# Reading a minibinder's interface with a DUF4440 protein

The target is a DUF4440 domain-containing protein from Pseudomonadota, or possibly one domain of it.

Target sequence: MNTTTTPATPIKTEITLWDLEERFWTQGAESARQMTAENAIFVYPYPAGFLQGDAIGQSSDVSQRWRSVVMSERYITRKGGIAVVAYRVSAEREGVPLYTALCTSTYMKDDATWLRLSHQQTPLP

Starting minibinder, 78 residues: KLYPNRRPLNPRDFDVTGLDLRKLRIFLDVDEPGVPSIAIEYGNSVVHVYIDDANDPAEAARAVEFGLRMLKAVAAAQ

Predicted starting complex, target first:
Amino acid sequence: MNTTTTPATPIKTEITLWDLEERFWTQGAESARQMTAENAIFVYPYPAGFLQGDAIGQSSDVSQRWRSVVMSERYITRKGGIAVVAYRVSAEREGVPLYTALCTSTYMKDDATWLRLSHQQTPLP
Amino acid sequence: KLYPNRRPLNPRDFDVTGLDLRKLRIFLDVDEPGVPSIAIEYGNSVVHVYIDDANDPAEAARAVEFGLRMLKAVAAAQ
Repeated sequence: MNTTTTPATPIKTEITLWDLEERFWTQGAESARQMTAENAIFVYPYPAGFLQGDAIGQSSDVSQRWRSVVMSERYITRKGGIAVVAYRVSAEREGVPLYTALCTSTYMKDDATWLRLSHQQTPLP
Repeated sequence: KLYPNRRPLNPRDFDVTGLDLRKLRIFLDVDEPGVPSIAIEYGNSVVHVYIDDANDPAEAARAVEFGLRMLKAVAAAQ
């Protein structure tokens, strides 16, 4: 392993919708709830299925923290206070096979931030 | 408000075989109050890998190499 470079001084970046989407996968349900609308609707493959409101925070599928994620084939459309992201995810955690899916999330602008209104996963074979 | 705090890393310090360096950016994200991670941007792809200690350069380097391997695997499948 070759790491001979001290990291440069941190640069300030604005948090993006893609940063919020990454945190959805990696930071667990409690952290993600801060960025999720009160009655958001998530659509997961069965058996979880449709989840709304408190059920989102109680679902083991939603609360799963992934160690690493790749988001590729990323698309975003934004009109006014609504944004939709779509992407392919490949997510990894120790002890389980790589999870790959096509995903969407819809965000609504709320004051100085964005709240996730919906999220859907379509697993890939 | 600015999230996350990012420290750029030099891609040439890592195994970037097969990647277009013009499209590749690597960061150490020291996110407060979040947890530190490695972020890799490559064209229309982004990779995040959690780490425990942002001040451990060996851990950061291992996470970068792991993320690059994931990126290469995903790119080859597309």

The site includes a target strand running from R67 to S72, the loop residues E73 and R74 just beyond it, and a helix bearing D19, E22, R23 and T26. The binder's third strand pairs with the target strand through backbone hydrogen bonds. Its helix lies over target V70 and E92, and its N-terminal tail runs along the early part of the target chain.

All structures and binding effects here come from computer modelling of the interface, not from measurement. Each candidate makes one swap in the baseline, the best design so far, and is compared with it.

## The paired strand and the N-terminal tail

What happens when Y50L replaces a tyrosine on the binder's third strand with leucine?

Prediction: The modelled interaction gets much stronger, and Y50L enters the baseline. The tyrosine rests against target T26 and hydrogen-bonds to it. Leucine gives up that bond but still touches T26, keeps the backbone pairing with target R67, and adds packing against R67. A branched aliphatic side chain may fit between the threonine and the arginine's hydrocarbon stem better than a ring does.

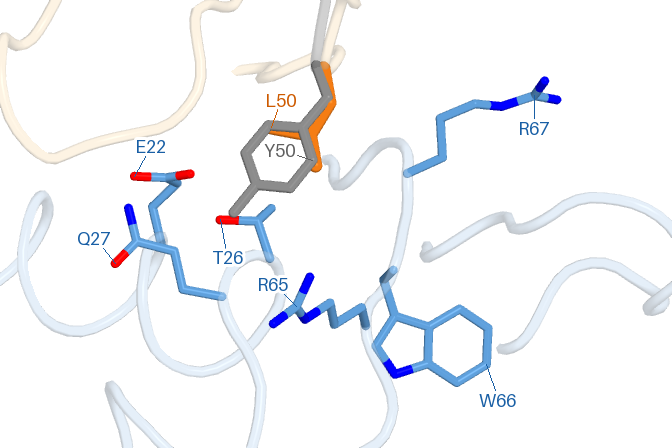
Y50L, with the old side chain in gray, the new one in orange, and target residues including T26, W66 and R67 in blue. These views use one predicted model apiece and draw its polar contacts as dashes; the discussion ignores those that don't recur across predictions.

How does the tail respond to Y3Q, which trades an aromatic ring for a flexible amide?

Prediction: The candidate scores about level with the baseline, so Y3 stays. Tyrosine lies against target T13 and E14, whereas glutamine only grazes K12, T13 and E14. The ring's packing there seems to contribute little.

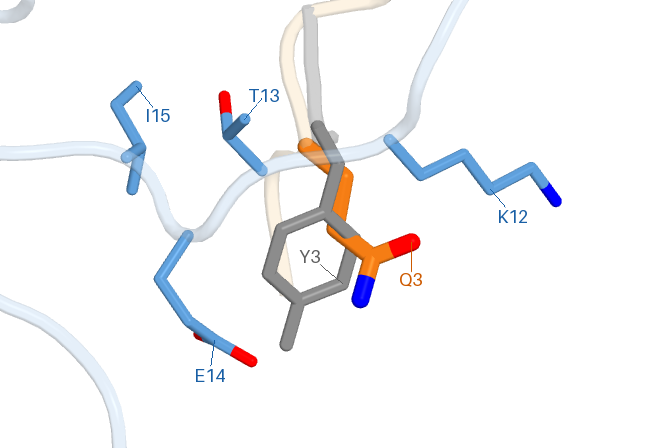
Y3Q beside target K12, T13, E14 and I15.

What about Y3L, an aliphatic side chain at the same position?

Prediction: Computed binding is essentially unchanged, and the swap is left out. Leucine contacts target D19 instead of T13 and E14. Changing partners at so little cost suggests that this part of the tail has no strongly preferred resting place.

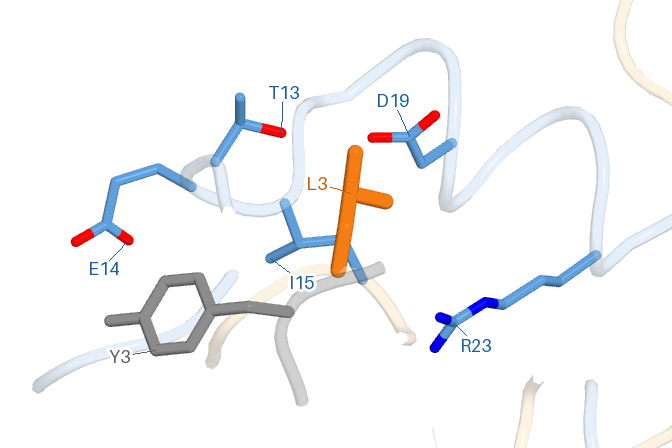
Y3L with target T13, E14, D19 and R23.

## The loop before the strand and the tip of the tail

Binder N44 sits in the loop leading into the third strand. What does N44L do there?

Prediction: It is predicted to destabilize the complex, and N44 is retained. Asparagine packs against target R74 and forms hydrogen bonds to it in two ways: through its own backbone, and from its side chain to the R74 backbone. Leucine preserves only the bond made by the binder's backbone. It is similar in size but lacks the amide, which probably explains the loss.

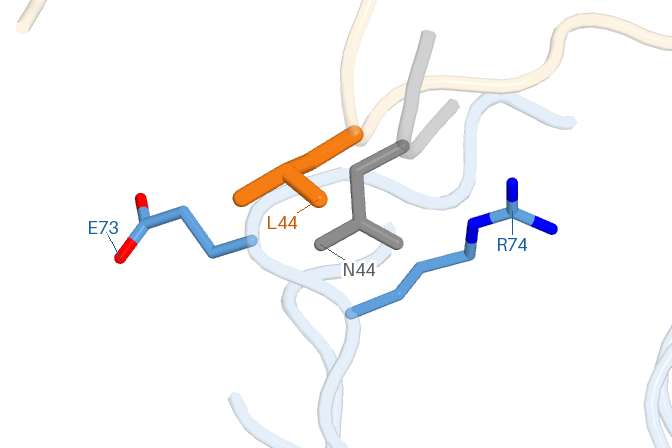
N44L next to target E73 and R74.

Does it matter if K1S shortens the binder's first residue from lysine to serine?

Prediction: This candidate is expected to be a stronger binder, and K1S is carried forward. Lysine makes only glancing contact with target I15, while serine hydrogen-bonds to D19 on the target helix. A small hydroxyl group is a natural partner for a carboxylate, although a bond at a free chain end may be too changeable to explain the whole gain.

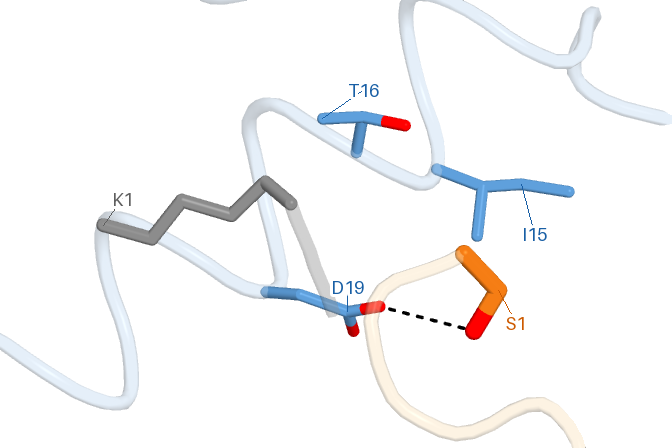
K1S near target I15, T16 and D19, with the old binder laid onto the new pose.

What follows from S45I, which puts a β-branched hydrophobic residue early in the third strand?

Prediction: The modelled interaction holds steady, and the baseline keeps S45. Both side chains sit against target S72. Isoleucine generally suits strands, but its extra carbons find no new partner here.

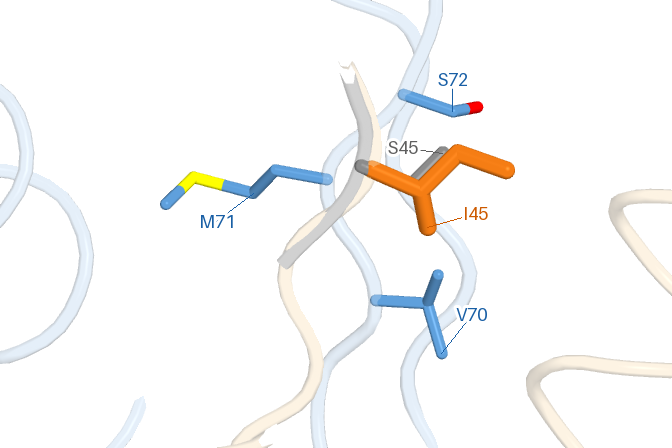
S45I opposite target V70, M71 and S72, with the old binder laid onto the new pose.

Back in the loop, how does N44M fare with its long, flexible side chain?

Prediction: It scores far below the baseline and is set aside. Like leucine, methionine retains the binder's backbone bond to target R74 but loses the side-chain bond and the packing. The missing amide is again a likely cause, though the contacts do not show why methionine costs more.

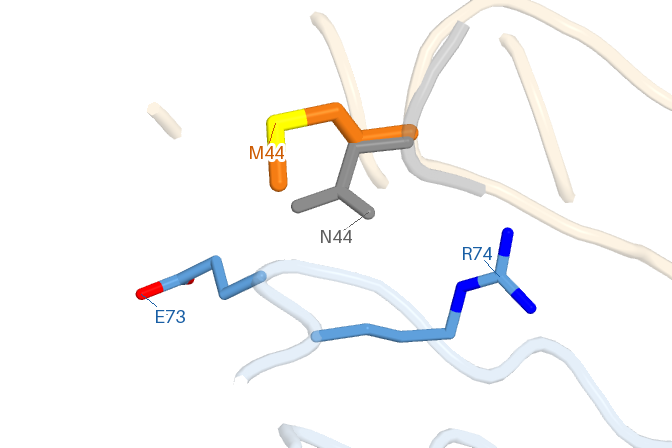
N44M next to target E73 and R74.

## Facing the target helix

What is the effect of V46Y, which replaces a compact valine on the paired strand with tyrosine?

Prediction: The swap is computed to be highly unfavorable, so V46 remains. Valine pairs with the backbone of target M71 and nestles against M71 and R74. Tyrosine keeps the M71 contacts but leaves R74 for target E22, and binder H48 gains a hydrogen bond to E22. These additions do not compensate, perhaps because the ring is too bulky for the space valine fills.

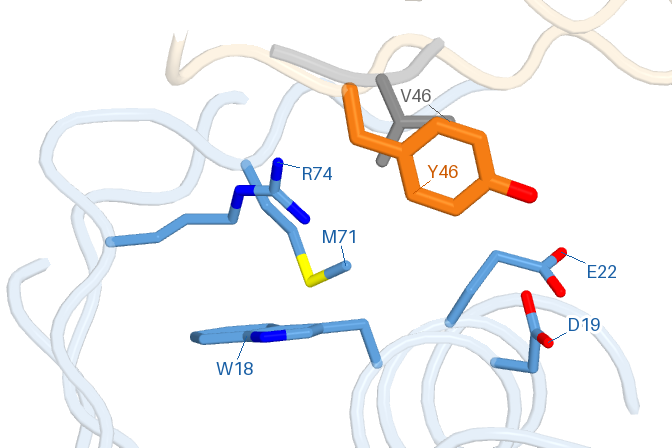
V46Y among target W18, E22, M71 and R74.

Further along that face of the strand, what comes of exchanging histidine for arginine in H48R?

Prediction: H48R is predicted to stabilize the complex and joins the baseline. Histidine touches target E22 and V69 and pairs with the V69 backbone. Arginine drops the V69 packing, keeps the other contacts, and adds a salt bridge to E22. Its reach and dependable positive charge probably suit the glutamate better than a shorter, mostly neutral histidine.

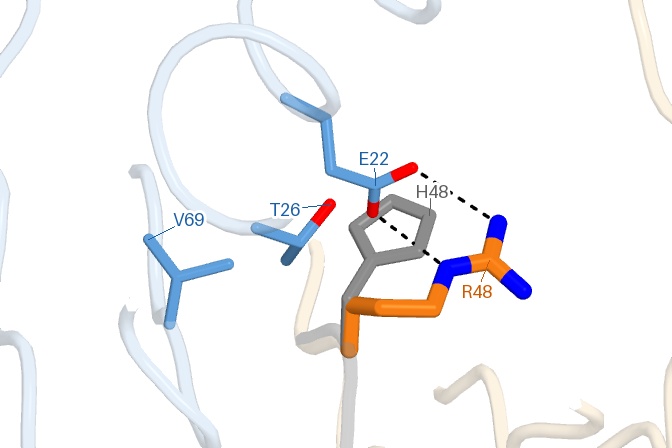
H48R with target E22, T26 and V69.

What if E32A removes a negative charge from a binder loop near target R23?

Prediction: The swap is computed to be neutral and is not adopted. Glutamate hardly reaches R23, and alanine has no lasting contact with the target. Meanwhile, binder Y3 gains a hydrogen bond to target E22, and binder S1 loses its bond to target D19. The tail appears able to exchange such bonds with little net effect.

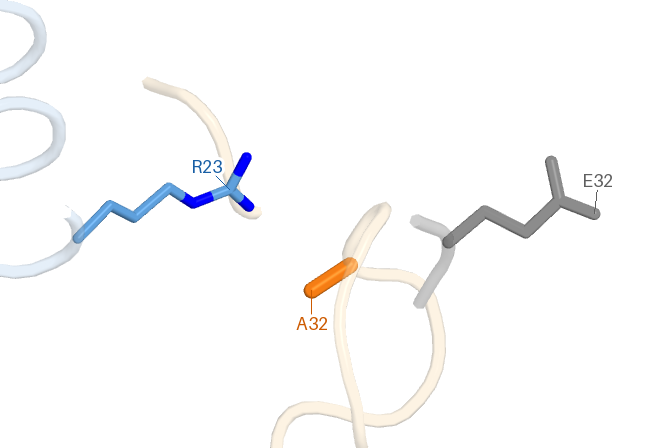
E32A near target R23.

## The target loop and the binder helix

At the binder's C-terminus, just past its helix, how does Q78Y compare?

Prediction: It scores about the same as the baseline, which keeps Q78. Glutamine and tyrosine each lean on target E73 and hydrogen-bond to it, so the ring seems to repeat what the amide already does.

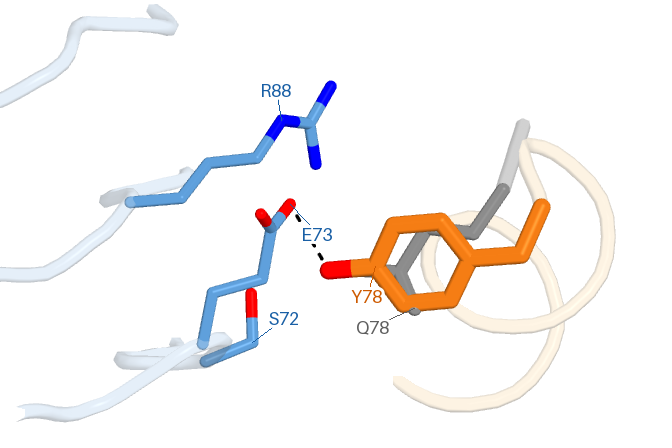
Q78Y with target S72, E73 and R88.

How does a small polar side chain behave in the loop before the strand, as in N44T?

Prediction: The modelled interaction gets weaker, and N44 stays. Threonine maintains the binder's backbone bond to target R74, but neither the packing nor the side-chain bond survives. Polarity alone appears insufficient, and asparagine's length and geometry may be what let it reach the R74 backbone.

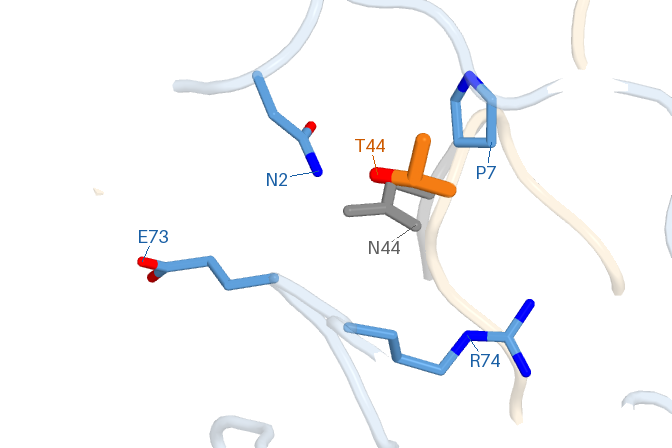
N44T with target N2, P7, E73 and R74.

On the binder helix, what does F66H change by replacing a nonpolar ring with a polar one?

Prediction: The candidate scores above the baseline, and F66H is carried forward. Phenylalanine lies against target S68 and E92, whereas histidine hydrogen-bonds to E92, plausibly a better match for a charged neighbor.

Other contacts move too. Binder D52 gains a salt bridge to target R67, and the backbones of binder L50 and L2 gain bonds to target R67 and R23, respectively. Binder S1 loses its bond to target D19. The benefit may therefore extend beyond histidine's own contact.

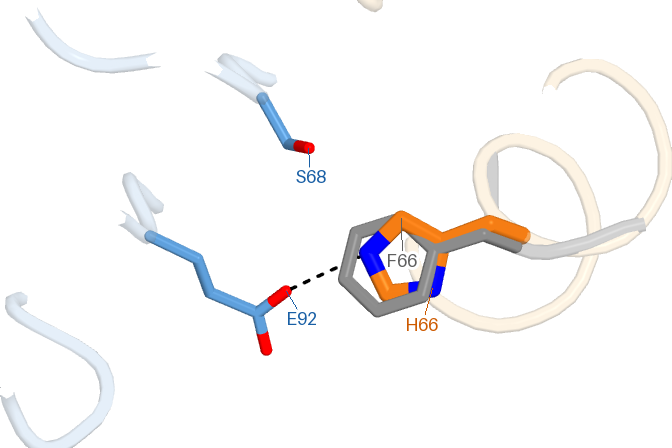
F66H facing target S68 and E92.

## Along the paired strand and the helix beside it

What happens when L50P places proline in the third strand?

Prediction: This is expected to be a much weaker binder, so L50 is kept. Proline still touches target T26 but loses leucine's packing and backbone hydrogen bonds with target R67. It has no backbone NH to donate and fits strands poorly, so it probably unfastens this end of the pairing. The salt bridge from binder D52 to R67 is among the other losses, and new contacts from binder S1 and V49 do not make up for them.

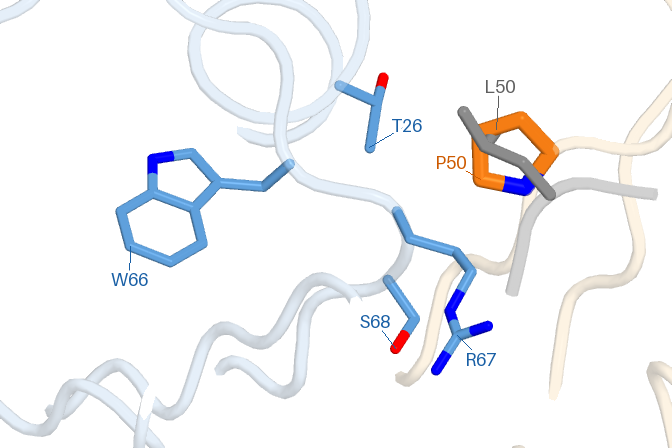
L50P with target T26, W66, R67 and S68.

How does R48Y, an aromatic residue opposite target E22, affect the complex?

Prediction: It is computed to be unfavorable, and R48 stays. Tyrosine packs against target E22 and M71 and preserves the backbone pairing with V69, but the salt bridge is gone. As with histidine, the lack of a firm positive charge is a likely reason. The pose also shifts, with binder L2 leaving target D19 and L20 and binder Y3 settling against target T13 and E14, so the cause may not be purely local.

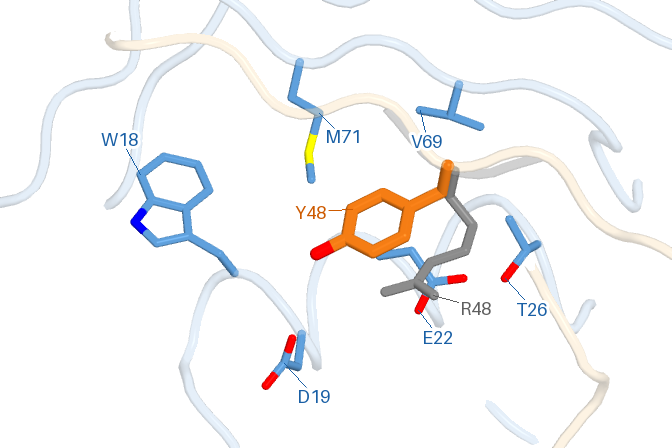
R48Y among target D19, E22, V69 and M71.

Does lengthening a side chain on the strand's other face, through V49L, make a difference?

Prediction: Modelled binding hardly moves, and V49 remains. Valine only brushes target R67 and S68, while leucine makes fuller contact with S68. Binder S1 regains its bond to target D19, and binder M70 loses contact with target S90. These small changes may simply cancel.

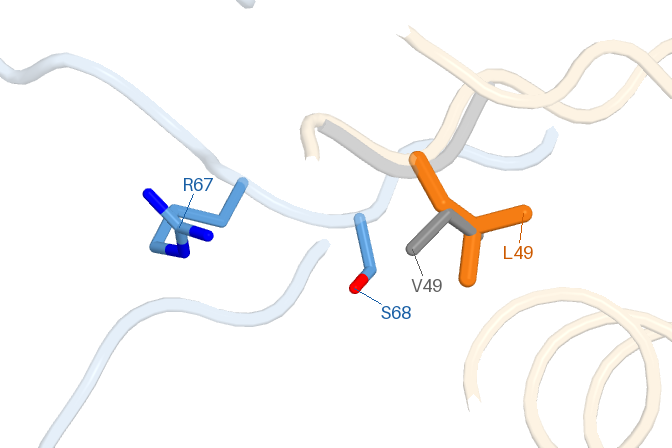
V49L beside target R67 and S68.

What does L50F do, with an aromatic ring that carries no hydroxyl?

Prediction: The candidate scores below the baseline and is dropped. Phenylalanine keeps leucine's contacts with target T26 and R67, backbone bonds included, so the local contacts do not explain the result. In the tail, binder L2 loses its bonds to target D19 and R23 and its packing against L20. Since tyrosine also trails leucine, ring shape may be the shared disadvantage.

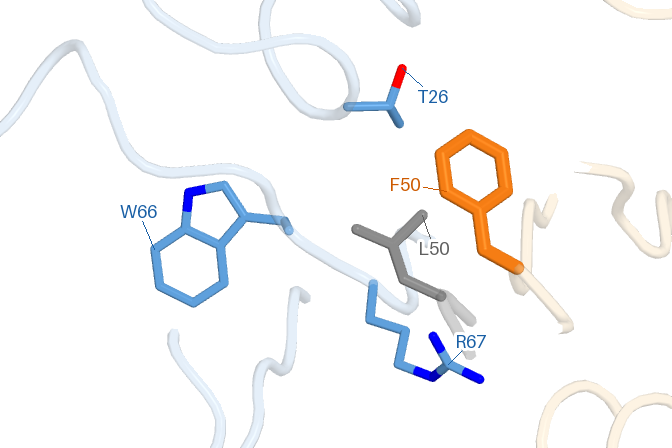
L50F with target T26, W66 and R67.

How does the early part of the strand respond to a large aromatic side chain in S45Y?

Prediction: No clear change in stability is predicted, and S45 stays. Tyrosine rests on target S72, as serine and isoleucine do. Binder S1, N44 and Q78 gain hydrogen bonds to target T16, R74 and S72, respectively, a reminder that additional modelled bonds need not improve a design.

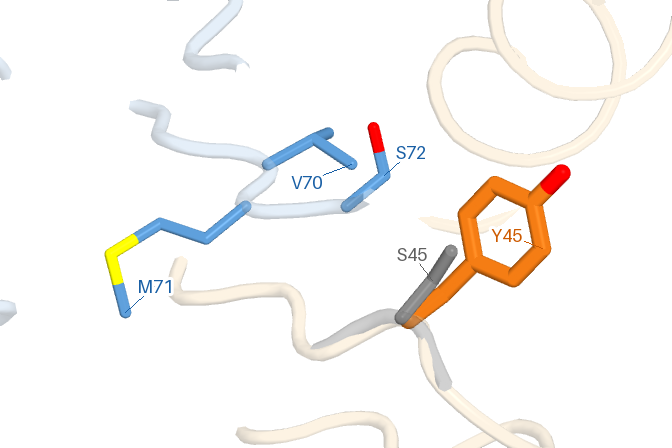
S45Y opposite target V70, M71 and S72.

What results when M70R puts a positive charge on the binder helix?

Prediction: The candidate is expected to bind about as well as the baseline, so M70 is retained. Methionine spreads across target S68, V70, S90 and E92. Arginine keeps most of that packing, hydrogen-bonds to S68 and S90, and forms a salt bridge with E92. The cost of stripping water from these charged groups may offset the new bonds.

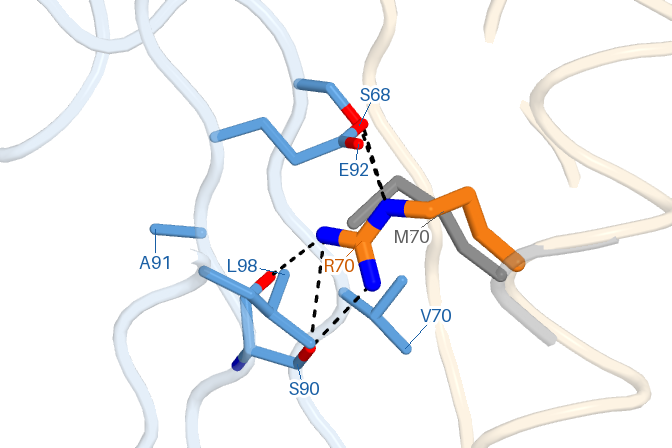
M70R among target S68, V70, S90 and E92.

## The interface as a whole

The best design of the series combines Y50L, K1S, H48R and F66H. It is predicted to bind far more strongly than the starting design, and its interface is modelled with confidence.

Final sequence: SLYPNRRPLNPRDFDVTGLDLRKLRIFLDVDEPGVPSIAIEYGNSVVRVLIDDANDPAEAARAVEHGLRMLKAVAAAQ

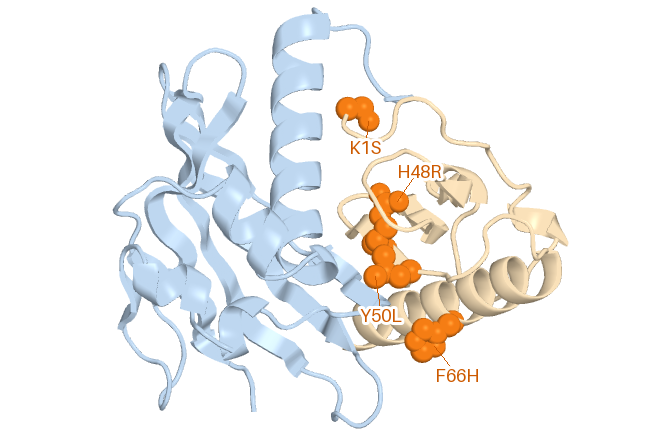
The whole final complex, with the target in pale blue, the binder in pale orange, and the side chains changed by K1S, H48R, Y50L and F66H as orange spheres.

The predictions favor a binder built around strand pairing, with binder positions 46, 48 and 50 bonded to the backbones of target M71, V69 and R67. They prefer a compact valine at 46, an arginine at 48 to meet target E22, and a leucine at 50 against target T26 and R67. Around this core, they favor asparagine at 44 to reach the backbone of target R74, and histidine at 66 to bond with target E92.

Serine is preferred to lysine at binder position 1, although its bond to target D19 comes and goes and is absent from the final model. Binder positions 3, 32, 45, 49, 70 and 78 tolerate the swaps tried without a predicted gain. The changes to avoid, according to the predictions, are losing the amide at 44, placing aromatic rings at 46, 48 or 50, and interrupting the backbone pairing with proline at 50.